Designing a minibinder against a Chitinophagaceae cell division protein

Our target is a cell division protein from a Chitinophagaceae bacterium.

Target sequence: MPELHLTTVIHAPISRVFDLTRCVSLHKRHFEHHNIVALNGKTSGILEMRDYTRWEGKAGGRKRQFIMDIAEMDKPNFYRDEMRKDFFESFQHEHYFRGIDNGTIVIDQIKYQLPHGIIGKMINKACAEKYIMQYLKERNNMIKEYAEGNNWRAILP

Starting minibinder: MPKTKEEKEFERIIKEAKKEVKELRASGELSPEKADELEEVLDKLLKKGASPKHFFDVLILFN

Predicted complex (target, then binder):
Amino acid sequence: MPELHLTTVIHAPISRVFDLTRCVSLHKRHFEHHNIVALNGKTSGILEMRDYTRWEGKAGGRKRQFIMDIAEMDKPNFYRDEMRKDFFESFQHEHYFRGIDNGTIVIDQIKYQLPHGIIGKMINKACAEKYIMQYLKERNNMIKEYAEGNNWRAILP
Amino acid sequence: MPKTKEEKEFERIIKEAKKEVKELRASGELSPEKADELEEVLDKLLKKGASPKHFFDVLILFN
């Protein structure tokens, strides 16, 4: 089962980083670049335990929906989201937060399984692992930008 | 424009995956219908290329 790890240092208080990471509006901005929109569920505000958001992506004349659930949360140190069975056989994302002197360490751990056995493993080696890592890096760069500057003031309560 | 090392490796692996699908079809491990579906997905991946901007496109097409 493939696992991805990313560590990001964000120079902002843990409470701000934790809230920004769960902010639906920020996820919407990130997904706009990928032609993915929020359809229903939690479509604004801050994700809480048992919240879900239904997303819809479009490619090649096809539309596909997927649901991300908040499965576990221990504020402000940890939460896990999971994709309901759709594109992956399984997909979960654990978010760990640790305060340090002038910032927050964010550790992301993604565990996933592509479908189709050995063909899925070859596609993972070819592109999927790299694409998921790049997606995660882009997400964390956006969170870092909002947290370290003044942009968080416009989107957090 | 010359292809990058990453683009060449991507294409090489996808082409190898197409060969694996054909071998699994020949051995009876994949039905002809499933083999055709997987080859279509692999062909679409080759057309999309090795760009991270296609991440969700790949997911949508793959399943």

The structures and outcomes here are computed predictions, and none has been tested experimentally.

We begin with the binder's Glu16 to Lys and Phe62 to Tyr. Glu16 grazes the target's Met122, while Phe62, in the third helix, rests against its Leu114, Pro115, His116 and Ile123. The pair is predicted to weaken binding greatly. No reliable bound structure emerges. A hydroxyl may sit badly in that largely nonpolar patch, but the charge reversal could also be responsible.

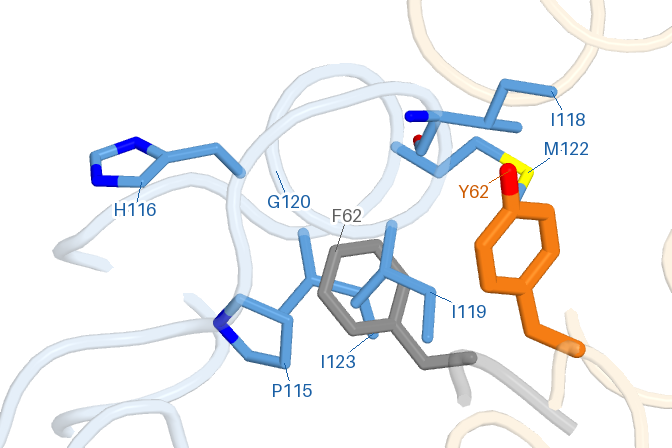
Phe62 to Tyr near the target's Pro115, His116 and Ile123, with the old side chain gray, the new one orange and target residues blue. Only one of the repeated predictions is pictured each time, with dashes for its possible hydrogen bonds; the discussion ignores those that don't recur across predictions.

Next come the binder's Lys34 to Phe and Gly49 to Lys, at residues that only brush the target's His116 and Tyr131, respectively. When these enter the running best, still our starting design, predicted binding is much weakened. The model finds no convincing placement, and such marginal contacts don't explain the loss.

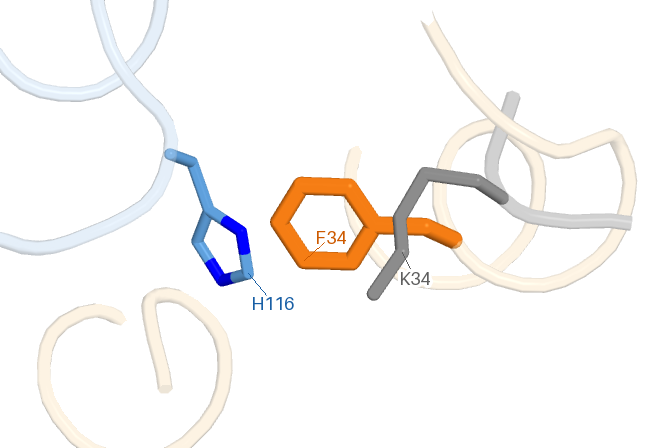
Lys34 to Phe beside the target's His116, with the variant laid onto the earlier pose.

Now take the binder's Ile14 to Val and Asn63 to Asp. Ile14 lies against the target's Ala126. Asn63, the last residue, touches the target's Phe87 and hydrogen-bonds with its Arg64 and the backbone of its Asp86. Here's my read on the prediction: probably a loss in affinity. The binding arrangement becomes uncertain. Valine may fall short, or the new negative charge may be unwelcome near the target's Asp86.

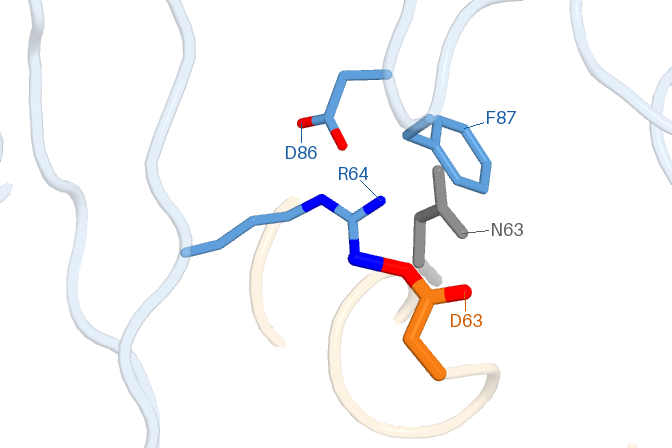
Asn63 to Asp with the target's Arg64, Asp86 and Phe87.

Consider the binder's Glu20 to Asp, in the first helix, where glutamate lies along the target's Ile118, Ile119 and Met122. If this substitution is introduced, binding is expected to weaken sharply. There is no dependable complex to inspect, but I suspect length matters: aspartate keeps the charge while losing a methylene that could cover those greasy side chains.

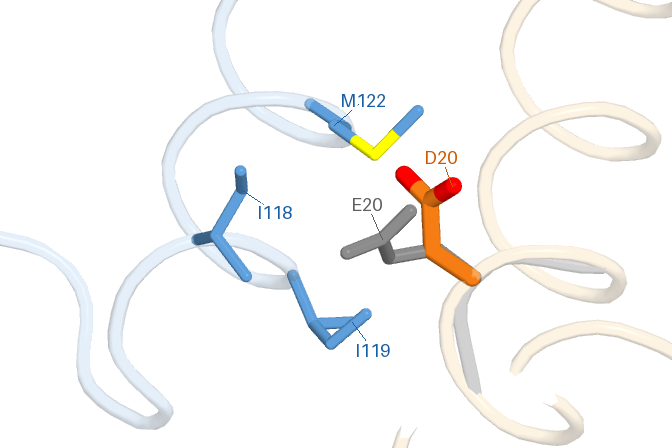
Glu20 to Asp by the target's Ile118, Ile119 and Met122, with the variant laid onto the earlier pose.

Another candidate combines the binder's Phe10 to Leu and Lys34 to Arg. Phe10 covers the target's Ala126 and Cys127, and Lys34 skims its His116. As far as predicted binding goes, the combination is detrimental. The model cannot settle on a complex. Losing the broad aromatic ring is a plausible cause, though the arginine may contribute.

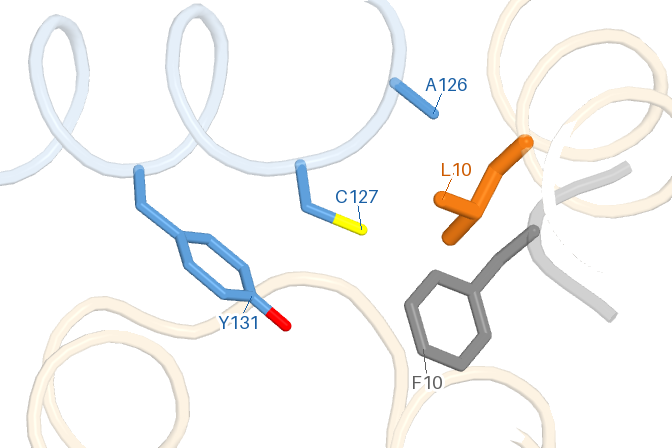
Phe10 to Leu near the target's Ala126, Cys127 and Tyr131.

We turn to the binder's Leu38 to Phe and Phe56 to Met. Leu38, in the second helix, meets the target's His116, while Phe56 nestles among its Phe31, His34, Ile36 and Tyr135. Together they weaken predicted binding, leaving no trustworthy structure. Flexible methionine may fill that aromatic pocket poorly, or the larger residue at 38 may crowd its surroundings.

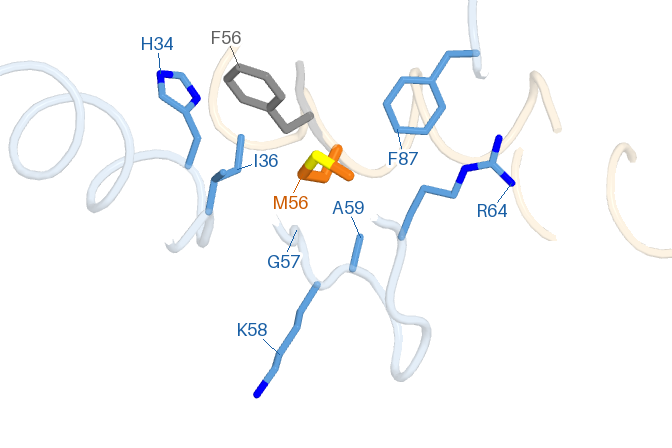
Phe56 to Met with the target's His34, Ile36 and Phe87.

Now we have the binder's Leu38 to Gln and Phe62 to Leu. Both original residues touch the target's His116, and Phe62 also reaches its Leu114, Pro115 and Ile123. When this pair is introduced, modelled binding is greatly weakened, with no credible docking. One substitution adds polarity and the other removes bulk, and this candidate cannot separate their effects.

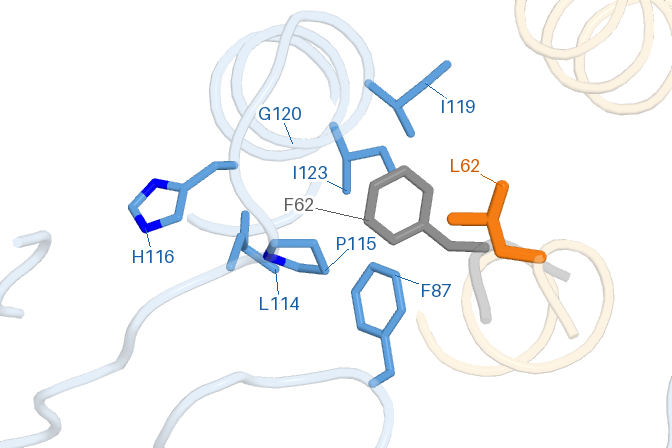
Phe62 to Leu among the target's Leu114, Pro115, His116 and Ile123.

What about the binder's Ser51 to Arg? This loop serine makes a backbone hydrogen bond to the target's Tyr131. My read on the prediction: probably no real difference. The arginine finds no lasting partner, but the binder's Pro52 takes up a backbone bond to the same tyrosine, which may compensate. We keep the serine.

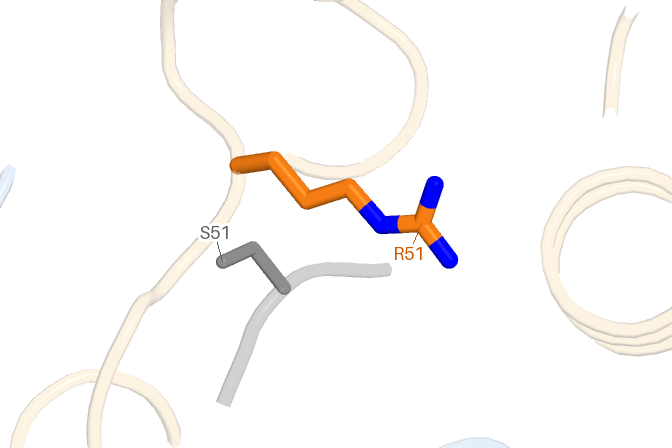
Ser51 to Arg, with the old binder laid onto the new pose and no target residue close enough to draw.

Next are the binder's Ala50 to Arg and Phe62 to Asn. Ala50 lies at the fringe of the target's Tyr131, and Phe62 occupies the patch around its Leu114 and Ile123. If both are introduced, binding is predicted to weaken. The placement is unreliable, but small, polar asparagine seems a poor cover for that patch, with the arginine's share unknown.

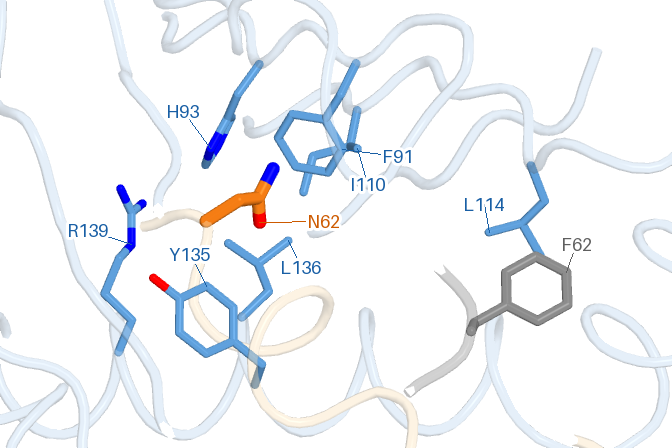
Phe62 to Asn near the target's Phe91, Leu114 and Tyr135, with the variant laid onto the earlier pose.

Now pair the binder's Glu20 to Lys with Asn63 to Met. Glu20 lies on the target's Ile118, Ile119 and Met122, and Asn63 hydrogen-bonds to its Arg64 and Asp86. For predicted binding, the pair is beneficial, and it becomes the running best. Lysine keeps glutamate's contacts, consistent with a need for length more than negative charge. Methionine trades the hydrogen bonds for packing against the target's Phe87, Phe88, Leu114 and Pro115. Elsewhere, the binder's Glu6 gains a salt bridge to the target's Lys130. Either substitution could account for the gain.

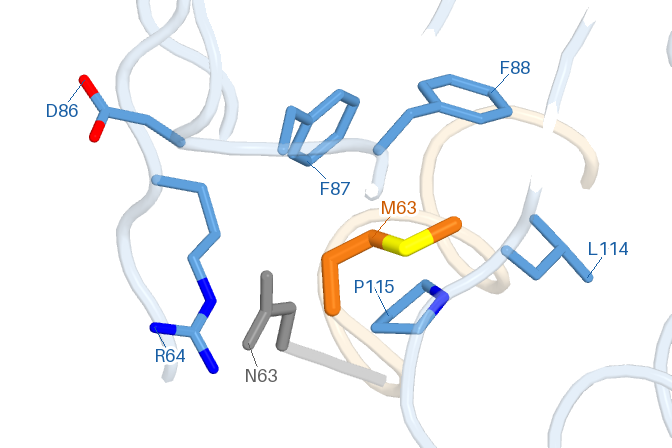
Asn63 to Met among the target's Phe87, Phe88, Leu114 and Pro115.

On that new background come the binder's Leu38 to Phe and Phe62 to Gln. Leu38 touches the target's His116. Phe62 now contacts its Pro115, His116, Ile119, Gly120 and Ile123, with a backbone hydrogen bond to the histidine. These substitutions greatly weaken computed binding. Phe38 extends to the target's Ile119 and Ile123, but Gln62 leaves the patch and merely grazes the target's Arg64. Losing that hydrophobic anchor probably outweighs the added packing, though neither change is isolated.

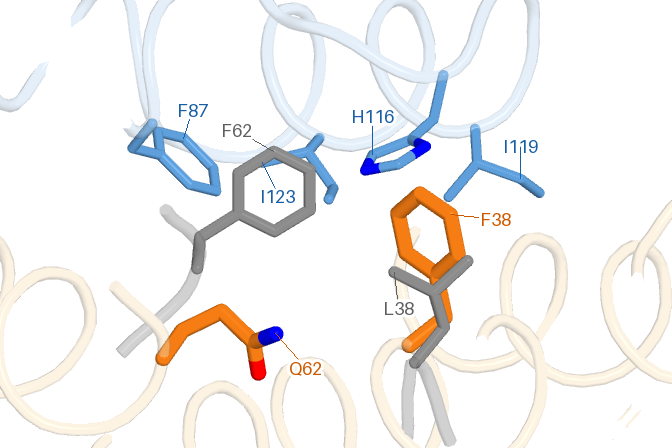
Phe62 to Gln and Leu38 to Phe near the target's His116, Ile119 and Ile123, with the old binder laid onto the new pose.

Here is the binder's Phe62 to Leu alone, replacing the ring that spans the target's Pro115 to Ile123 patch. When it enters the running best, predicted binding is improved, and we carry it forward. Leucine touches the target's Leu114 and Ile123 and keeps the backbone bond to its His116. The binder's Leu45 also reaches the target's Ile123, so a smaller hydrophobe may let the helices settle closer. The earlier loss with this leucine may reflect its partner, Gln38, or the different background.

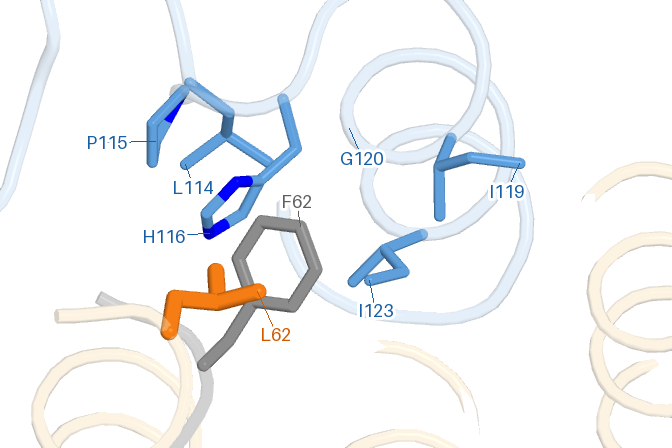
Phe62 to Leu with the target's Leu114, His116 and Ile123.

Take the binder's Phe10 to Tyr and Met63 to Gln. Phe10 sits on the target's Ala126 and Cys127, while Met63 now lies against its Arg64, Asp86 and Phe87. My read on this prediction: probably a gain in affinity, and both join the running best. The contact partners are unchanged, so they don't explain it. Tyrosine preserves the ring, and glutamine may suit the charged neighbors while retaining reach, but neither earns individual credit.

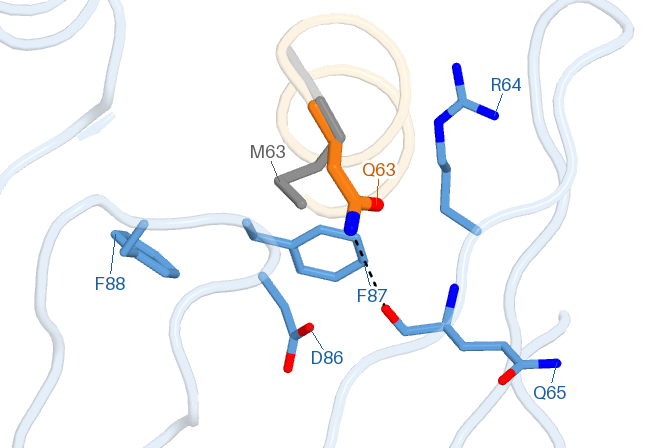
Met63 to Gln beside the target's Arg64, Asp86 and Phe87.

We move to the binder's His54 to Phe and Phe55 to Tyr. His54 hardly meets the target's Tyr131, whereas Phe55 fits against its Tyr131, Ile132 and Tyr135. If both are introduced, binding is expected to weaken severely. No convincing complex remains. Burying a hydroxyl at 55 could be costly, although the new ring at 54 might also interfere.

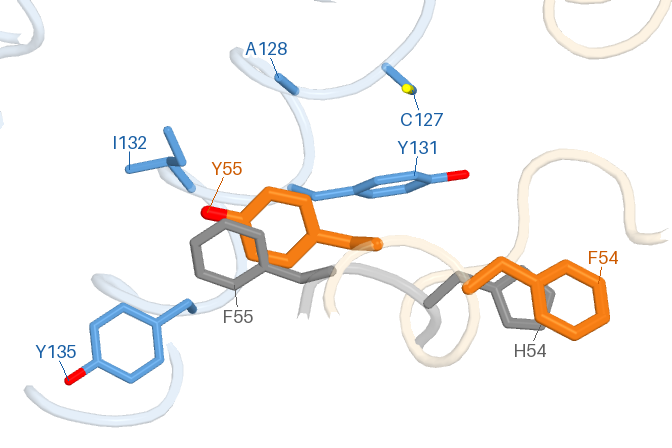
Phe55 to Tyr and His54 to Phe near the target's Tyr131, Ile132 and Tyr135.

Now consider the binder's Gln63 to Val, where glutamine rests on the target's Arg64, Asp86 and Phe87. As far as predicted binding goes, this is strongly detrimental. Valine still touches the target's Arg64 and Phe87 but loses its Asp86. Since methionine was accommodated here, short, branched shape seems a likelier problem than hydrophobicity.

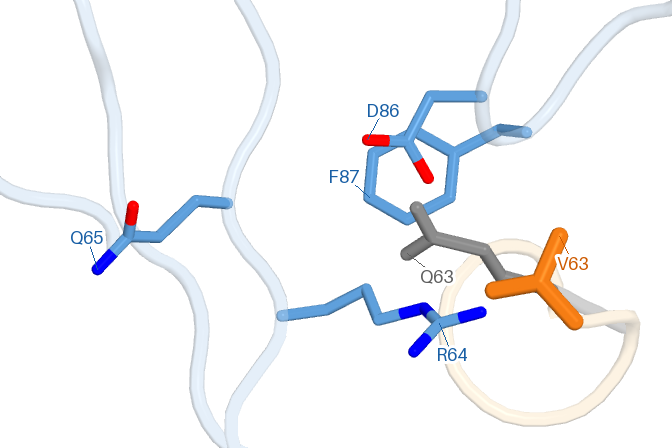
Gln63 to Val with the target's Arg64, Asp86 and Phe87.

Next we have the binder's Ile14 to Met and Leu62 to Arg. Ile14 contacts the target's Ala126, and Leu62 its Leu114, His116 and Ile123. The pair greatly weakens predicted binding, and the binder shifts position. Met14 moves to the target's Ile123, while Arg62 lands by its Phe87 and its like-charged Arg64. The binder's Val58 also loses the target's Tyr131. I suspect the charge dislodges the hydrophobic anchor, though methionine may contribute.

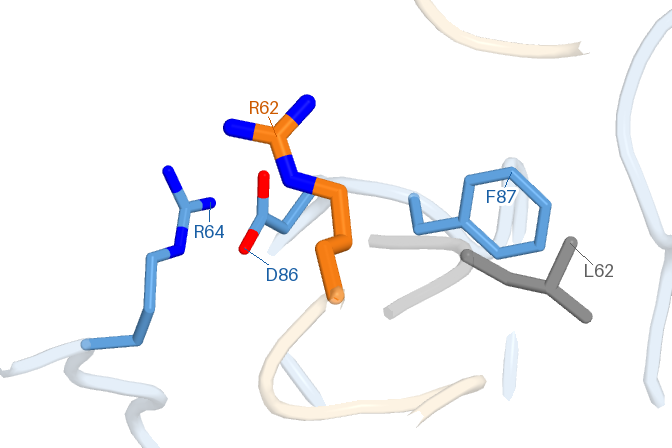
Leu62 to Arg near the target's Arg64, Asp86 and Phe87, with the old binder laid onto the new pose.

Consider the binder's Ser51 to Asn and Lys53 to Arg. Ser51 bonds through its backbone to the target's Tyr131, and Lys53 has no persistent partner. When these are introduced, predicted binding is essentially unchanged, so the running best stands. Asn51 keeps the bond, as a backbone interaction readily allows, and Arg53 only brushes the target's His34.

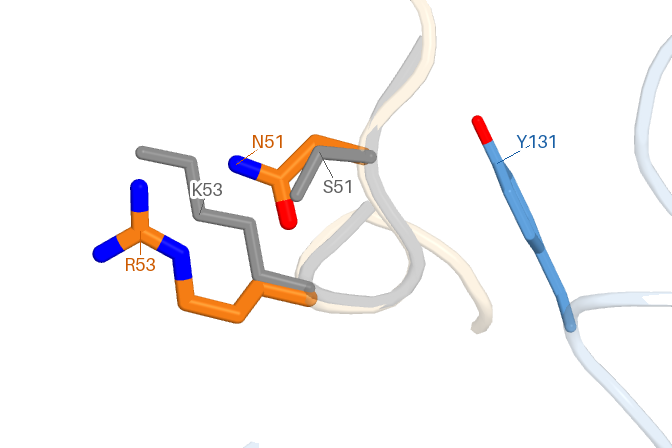
Ser51 to Asn and Lys53 to Arg near the target's Tyr131.

The overall best therefore carries Phe10 to Tyr, Glu20 to Lys, Phe62 to Leu and Asn63 to Gln. It is predicted to bind far better than the start, with a confidently modelled interface.

Final minibinder: MPKTKEEKEYERIIKEAKKKVKELRASGELSPEKADELEEVLDKLLKKGASPKHFFDVLILLQ

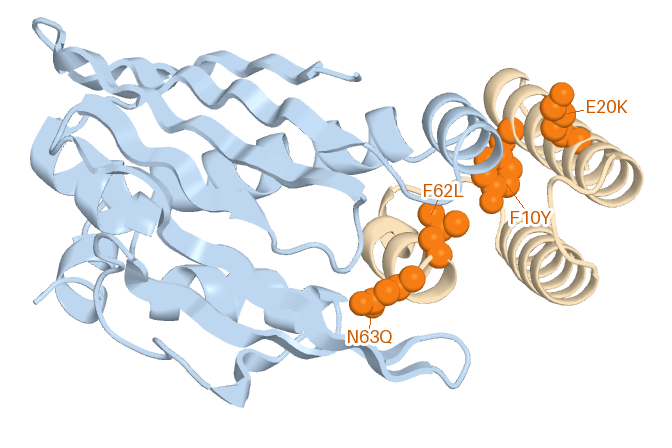
The whole final complex, with the target pale blue, the binder pale orange and side chains that differ from the start as orange spheres.

So what does this target want? The predictions favor a largely hydrophobic face. In the binder's first helix, that means an aromatic ring at 10 over the target's Ala126 and Cys127, isoleucines at 13 and 14, and a long side chain such as lysine at 20, along the target's Ile118, Ile119 and Met122. In the second helix, leucines at 38, 42 and 45 cover the target's His116 and Ile123.

In the binder's third helix, the predictions favor keeping Phe55 and Phe56 against the target's aromatic patch around Tyr135, and Leu59 and Ile60 against its Phe87, though these preferences were never isolated. Binder position 62 does best with leucine, and 63 with a long, uncharged residue such as glutamine. The side chains at 51 and 53 appear more forgiving.

The clearest things to avoid in the binder are aspartate at 20 and valine at 63. Polar or charged residues at 62 also consistently accompany predicted losses, although always alongside a second substitution.